# Shaping a minibinder against an Elysia RNase H-like domain

A phenylalanine sits on one of the target's helices, next to an aspartate and close to a run of mostly nonpolar side chains, with a β-strand alongside. The target is a reverse transcriptase/retrotransposon-derived protein RNase H-like domain-containing protein from Elysia, and the binder has 70 residues.

Target sequence: MNVYALAHLRLLALKSIEFLGHQVSESGSIPLPSKVRAIENFPRPHNVKGLQEFLGMINFYHRFIPHAAALLRPLYSALKKSKPHQIIGWTNDMCESFTSSKAALADATMLSHPKPGASISLTSDASDQAVGAVLEQHVDGFWQPLAFFSKQLRPPEQKYSTFDRELLALYLAIRHFITF

Starting binder: MQLVVRLRRSDEDPDVFYLTVYVYSKPPTEEEKAYYRRKLRGFGEFIRNILKAGDPNAIVLVKIILIEVN

A model of the two together, with the target as the first chain:
Amino acid sequence: MNVYALAHLRLLALKSIEFLGHQVSESGSIPLPSKVRAIENFPRPHNVKGLQEFLGMINFYHRFIPHAAALLRPLYSALKKSKPHQIIGWTNDMCESFTSSKAALADATMLSHPKPGASISLTSDASDQAVGAVLEQHVDGFWQPLAFFSKQLRPPEQKYSTFDRELLALYLAIRHFITF
Amino acid sequence: MQLVVRLRRSDEDPDVFYLTVYVYSKPPTEEEKAYYRRKLRGFGEFIRNILKAGDPNAIVLVKIILIEVN
């Protein structure tokens, strides 16, 4: 019995279940509320080790957060060439990133379960520092999100023209979602 | 200027895919359109090969669409 078939049987008896840090129901999945609360209550880290712990927790839910890489950039930038016990000097951008990333996870979009035969759309975009994408399916006249993808651009990629960064965004999204 | 790129299978012909570029805030010049189409044609071949999944007999056509969004 596969995970999808097991989830279907449980929906006949239960409204939702917990599975691998997610709350799963017939309507879809979201991050487990208790894990979201733990992230919301995570104190602002004093050192690099604490920041790494926060980022590891929130990155587990990356696929639920549109443009997560852009949101988290100030925090990841603070880790570059840093030692774990090094004290973090919090800038305004880092404080805003910390607060906004918690809010984005709390407002996380419910991701739909894939429906066999549904029309699929992949939409991507790029900024000067990051790319983002959403994989969607068309069901009952509406586009439902299946997963989000985002990635910070490497320094050479940041120098591409606007158009070339948009093509890169689509390429990276296709590679991410069609990995075989 | 902002660009958004979408790849979508045609509802009418399962062998056709639309590679759509949405141009926000400012319509592209004819010179810019020519440049975009050249780059997109090459990228379209990359997409076509992926969608064929290594089947040389598969029929895949990628059509390029530019859409201005005000």

All structures and binding changes here are computed, and none has been confirmed by measurement. The binder's first strand pairs with the target's strand, while its first helix lies against target residues Phe163 to Ile174. Each design makes one mutation in the parent, the best design so far.

## Around the target's Phe163

The first design changes binder leucine 40 to arginine. This helix leucine packs against Phe163. The mutation is predicted to leave the complex about as stable as before, so the parent stays. Arg40 finds no steady partner, but binder Tyr35 and Phe43 now touch Phe163, which may compensate.

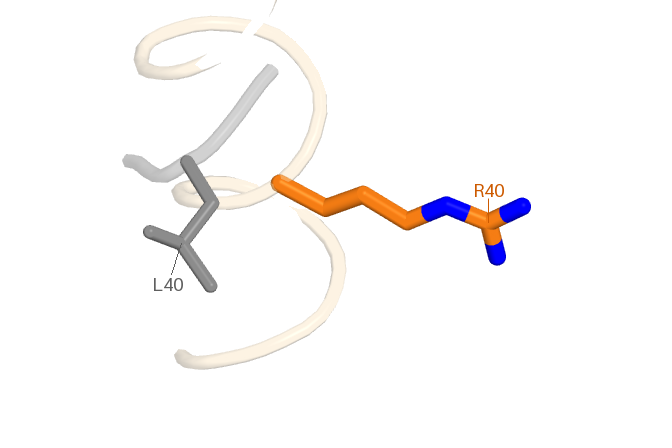
Leucine 40 to arginine, with the old binder overlaid on the new pose, the old side chain gray and the new one orange; target residues, blue in close-ups, are too distant to draw. The close-ups each come from a single predicted structure, whose polar contacts are dashed; the text goes by what most predictions agree on, which may be fewer bonds.

On the binder's strand, leucine 3 to glutamine replaces a side chain resting on target Phe163 and Glu166. With glutamine in place, predicted binding is weaker than the parent's. No reliable pose emerges; a polar amide probably suits the aromatic ring less well than leucine does.

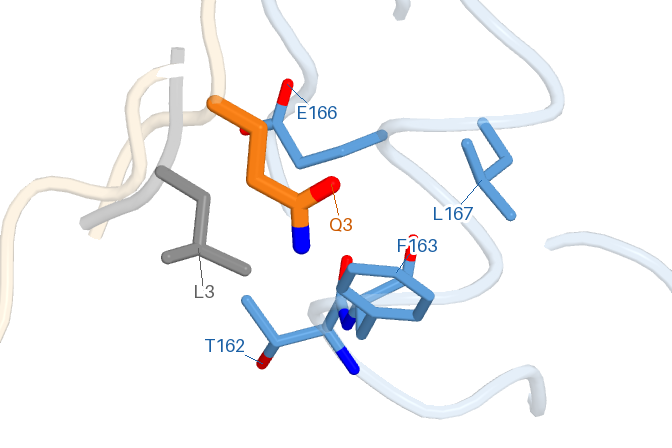
Leucine 3 to glutamine, overlaid on the parent's pose, with target Thr162, Phe163, Glu166 and Leu167.

Lysine 39 to phenylalanine alters a binder helix residue that packs on Phe163 and forms a salt bridge with target Asp164. Judged against the parent, it confers greatly diminished predicted binding. The pose is uncertain, but phenylalanine cannot make the salt bridge, a likely part of the cost.

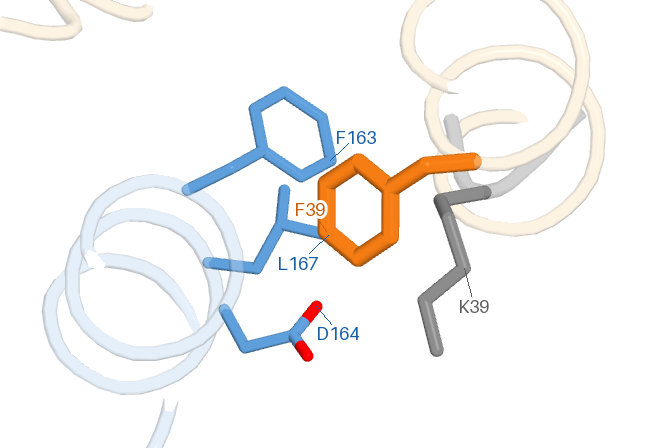
Lysine 39 to phenylalanine, overlaid on the parent's pose, with target Phe163, Asp164 and Leu167.

## The strand beside Ile120

Binder arginine 9 only grazes target Ile120. If arginine 9 to valine is introduced, binding is expected to stay about the same, and the parent is retained. The pose shifts and valine merely brushes target Leu6 and Ile120, suggesting a peripheral position.

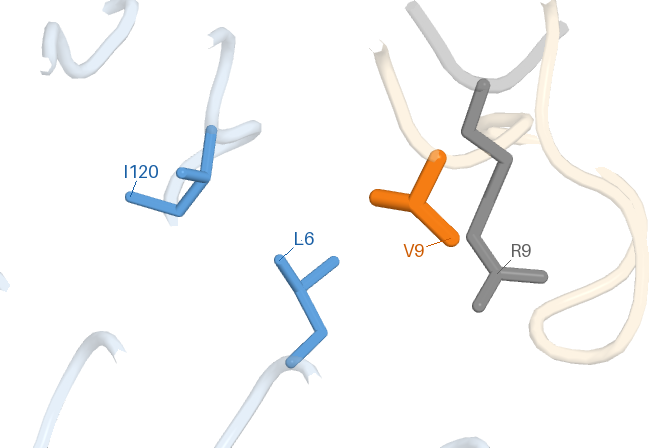
Arginine 9 to valine, with target Leu6 and Ile120.

## The helical surface from Leu167 to Ile174

Phenylalanine 43 to proline changes a binder helix residue lying on target Leu167, Leu170 and Tyr171. The computed stability of the complex is essentially unchanged, so the parent stays. Proline still touches Leu167 and Tyr171, while the binder shifts, losing two backbone hydrogen bonds and gaining contacts through Met1 and Gln2. That rearrangement may explain why a residue that usually disrupts helices is tolerated.

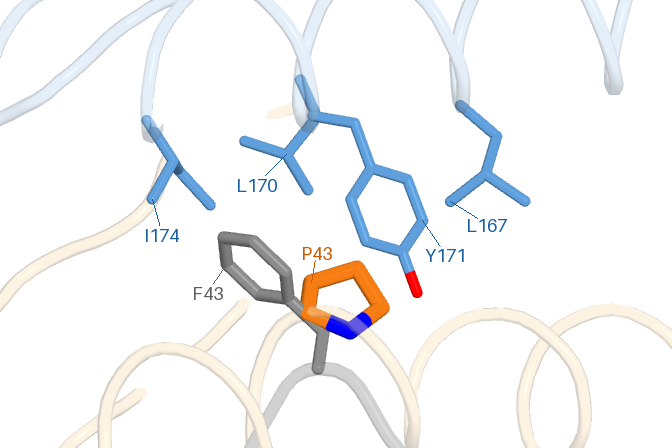
Phenylalanine 43 to proline, with the old binder overlaid on the new pose, beside target Leu167, Leu170, Tyr171 and Ile174.

Phenylalanine 43 to glutamate replaces the same ring. With glutamate there, modelled binding is weaker than the parent's. The binder cannot be placed with confidence, plausibly because this largely nonpolar patch accepts proline more readily than a charge.

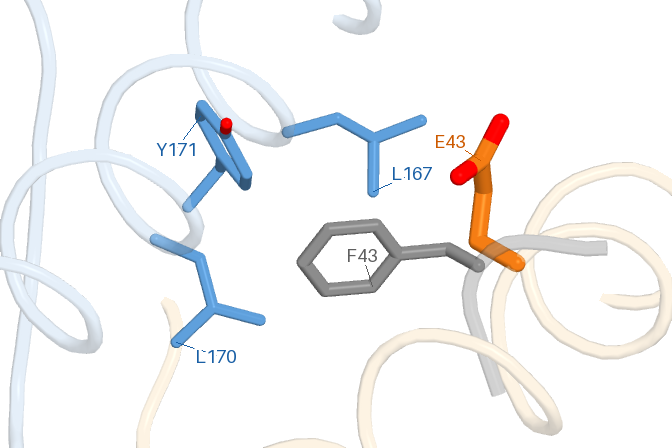
Phenylalanine 43 to glutamate, with target Leu167, Leu170 and Tyr171.

Farther along the binder's helix, isoleucine 50 to methionine alters a contact with target Ile174. Relative to the parent, it confers no real change in predicted binding and is not adopted. Methionine reaches both Tyr171 and Ile174, so either nonpolar side chain appears adequate.

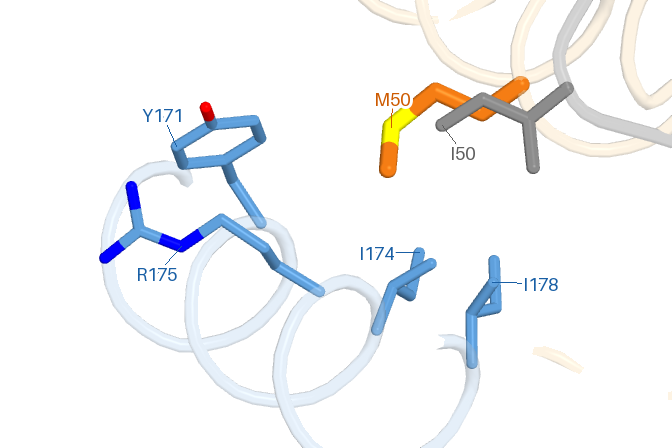
Isoleucine 50 to methionine, with target Tyr171, Ile174, Arg175 and Ile178.

## The strand at Ser121

Binder arginine 6 hydrogen-bonds to target Ser121. If arginine 6 to alanine is introduced, binding is predicted to weaken. No dependable pose results; alanine presumably lacks both the reach and the polar groups to support this part of the strand pairing.

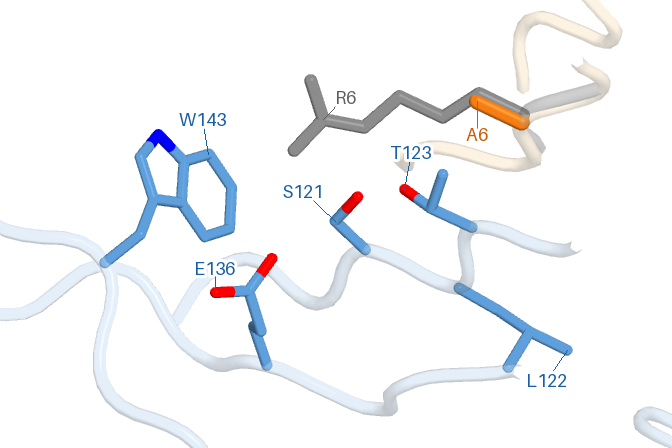
Arginine 6 to alanine, with target Ser121, Leu122, Thr123, Glu136 and Trp143.

## The binder's helix over Phe163 and Asp164

Tyrosine 36 to serine removes a binder ring that packs on Phe163. The mutation destabilizes the modelled complex. Its geometry is unresolved, but serine is probably too small and polar to replace the aromatic contact.

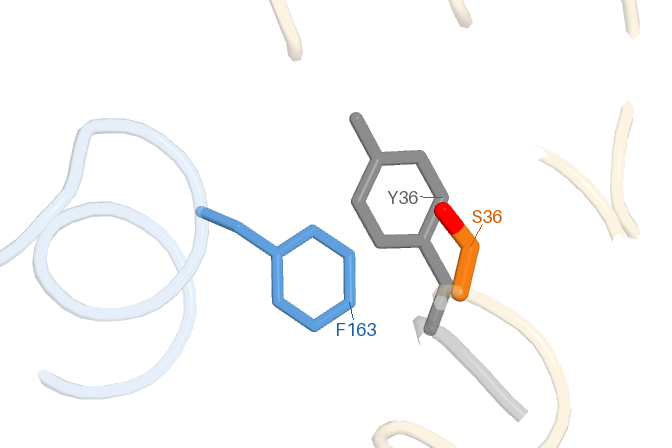
Tyrosine 36 to serine, with target Phe163.

Lysine 39 to arginine revisits the binder residue spanning Phe163 and Asp164. With arginine in place, predicted binding is stronger, and this design becomes the parent. Both interactions persist, and binder Met1 gains contact with target Thr162. Arginine's flat guanidinium group may pair better with the carboxylate while lying against the ring.

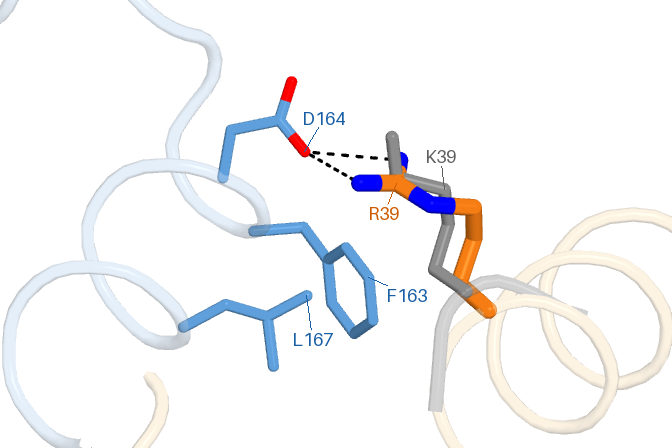
Lysine 39 to arginine, with target Phe163, Asp164 and Leu167.

Arginine 39 to glycine strips away that side chain, with its packing and salt bridge. Against the new parent, it confers diminished computed binding. Glycine scarcely reaches Phe163 and Leu167, and its flexibility may also loosen the helix.

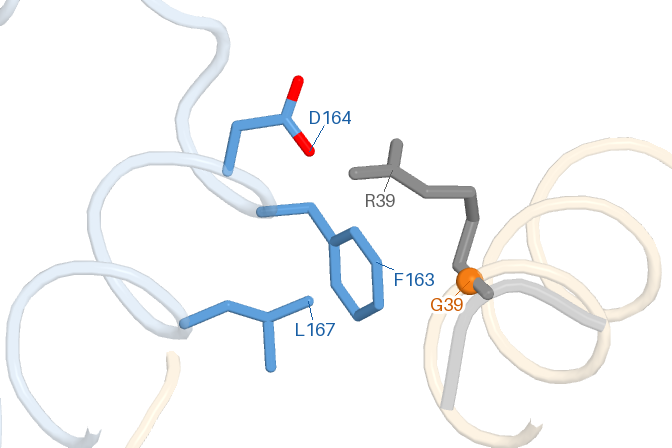
Arginine 39 to glycine, with target Phe163, Asp164 and Leu167.

If arginine 39 to glutamate is introduced, reversing the charge facing Asp164, binding is expected to weaken. Glutamate still packs on Phe163, but the salt bridge disappears, as do the contacts of binder Met1 with Thr162 and Ile50 with Ile174. Together, the variants at position 39 suggest that packing needs an accompanying positive charge.

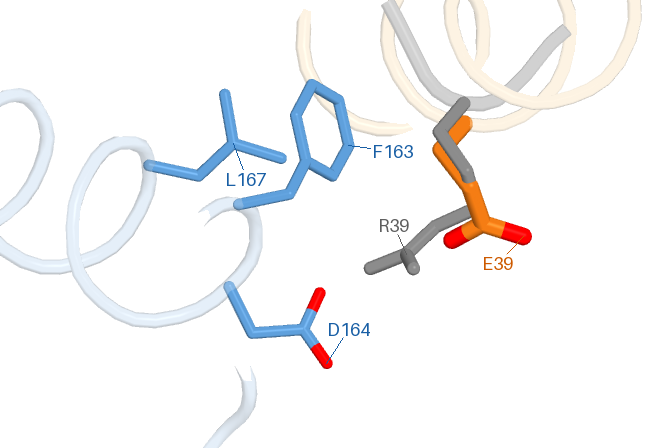
Arginine 39 to glutamate, with target Phe163, Asp164 and Leu167.

## Between Phe163 and Glu166

Leucine 3 to arginine changes the binder strand residue packed on these two target side chains. The mutation is predicted to destabilize the complex. Arginine keeps both contacts and even adds a salt bridge to Glu166, while Met1 loses Thr162. The ion pair perhaps fails to repay the cost of pulling a charge away from water.

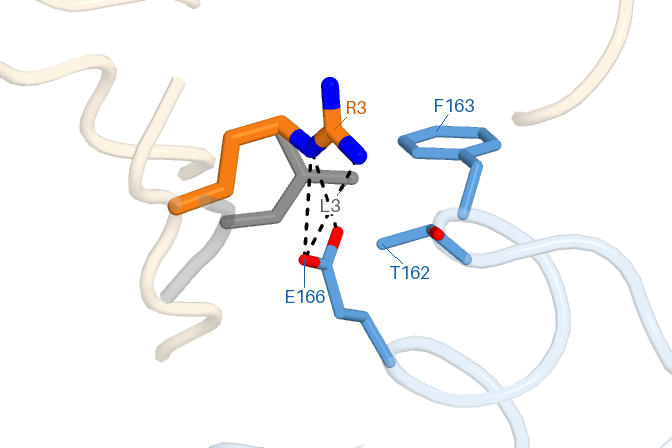
Leucine 3 to arginine, with target Thr162, Phe163 and Glu166.

Leucine 3 to methionine tests the same spot. With methionine there, predicted binding roughly matches that of the parent, which is kept. The contacts with Phe163 and Glu166 remain, consistent with a preference for nonpolar side chains.

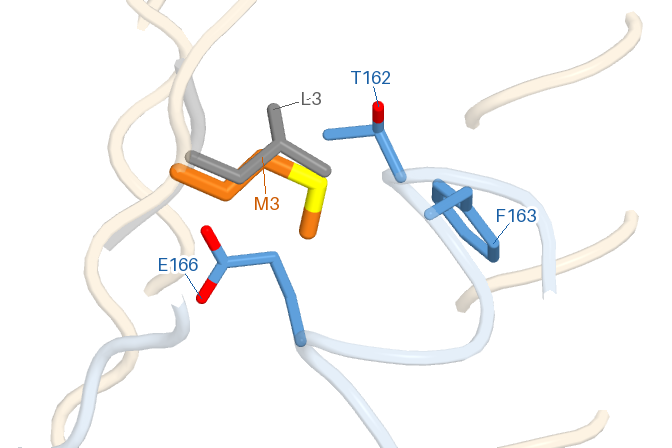
Leucine 3 to methionine, with target Thr162, Phe163 and Glu166.

## The helix flank and the paired strands

Asparagine 49 to aspartate alters a binder helix residue with no steady target contact. Judged against the parent, it confers greatly improved predicted binding and is carried forward. Asp49 has no steady partner either, yet the pose shifts. Binder Val5 and Leu7 lose their backbone hydrogen bonds to target Ser124 and Leu122, and Arg8 leaves target Trp143. Leu3 now pairs with Ser124, Met1 packs on Phe163 and Glu166, and Gln2 meets target Thr123. The strand appears to slide by two residues, though the contacts do not explain why aspartate favors this.

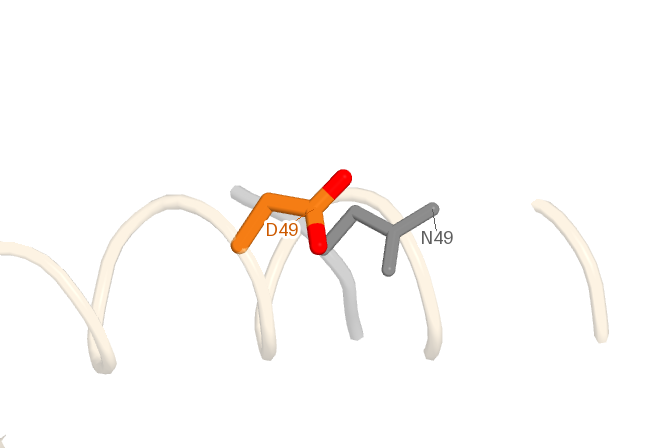
Asparagine 49 to aspartate, with no target residue near enough to draw.

In this pose, binder leucine 3 hydrogen-bonds to Ser124 through its backbone and packs on Phe163, Glu166, Leu167 and Leu170. If leucine 3 to isoleucine is introduced, binding is predicted to improve, and the mutation is kept. Isoleucine retains all these contacts except Leu167. Its β-branched side chain favors strand geometry, which may steady the pairing.

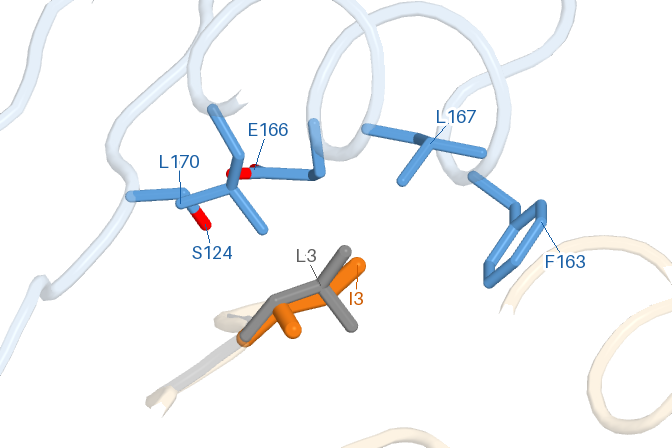
Leucine 3 to isoleucine, with target Ser124, Phe163, Glu166, Leu167 and Leu170.

## What the target wants from a binder

The best design combines lysine 39 to arginine, asparagine 49 to aspartate and leucine 3 to isoleucine. Its modelled interface is confident, and its predicted binding is far stronger than the starting binder's.

Final binder: MQIVVRLRRSDEDPDVFYLTVYVYSKPPTEEEKAYYRRRLRGFGEFIRDILKAGDPNAIVLVKIILIEVN

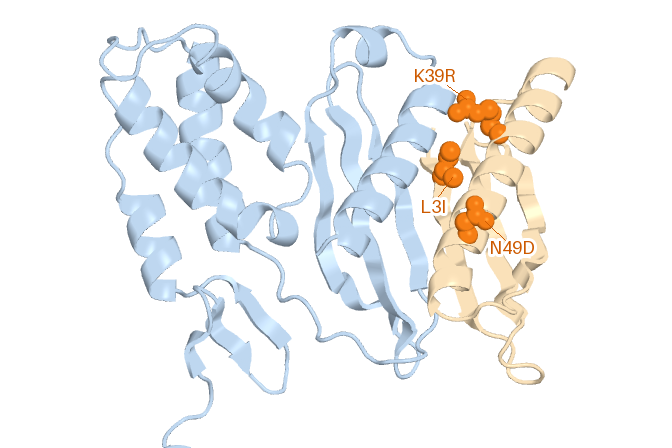
The whole final complex, with the target pale blue, the binder pale orange and the mutated side chains as orange spheres.

The predictions favor a binder strand whose Ile3, Val5 and Leu7 pair through the backbone with target Ser124, Leu122 and Ile120. Position 3 does best with a nonpolar side chain, and position 6 prefers arginine, which finally rests on Ser121 and Trp143, to alanine.

On the binder's helix, they favor an aromatic residue at 36 against Phe163 and a positive one at 39, preferably arginine, reaching Asp164. Nonpolar residues at 43, 46 and 50 cover the target's surface from Leu167 to Ile178. Aspartate is favored at 49 despite making no steady contact, while positions 9 and 40 appear tolerant in the starting pose.

The predictions argue against glutamine or arginine at 3, serine at 36, glutamate at 43 and any loss of the positive charge at 39.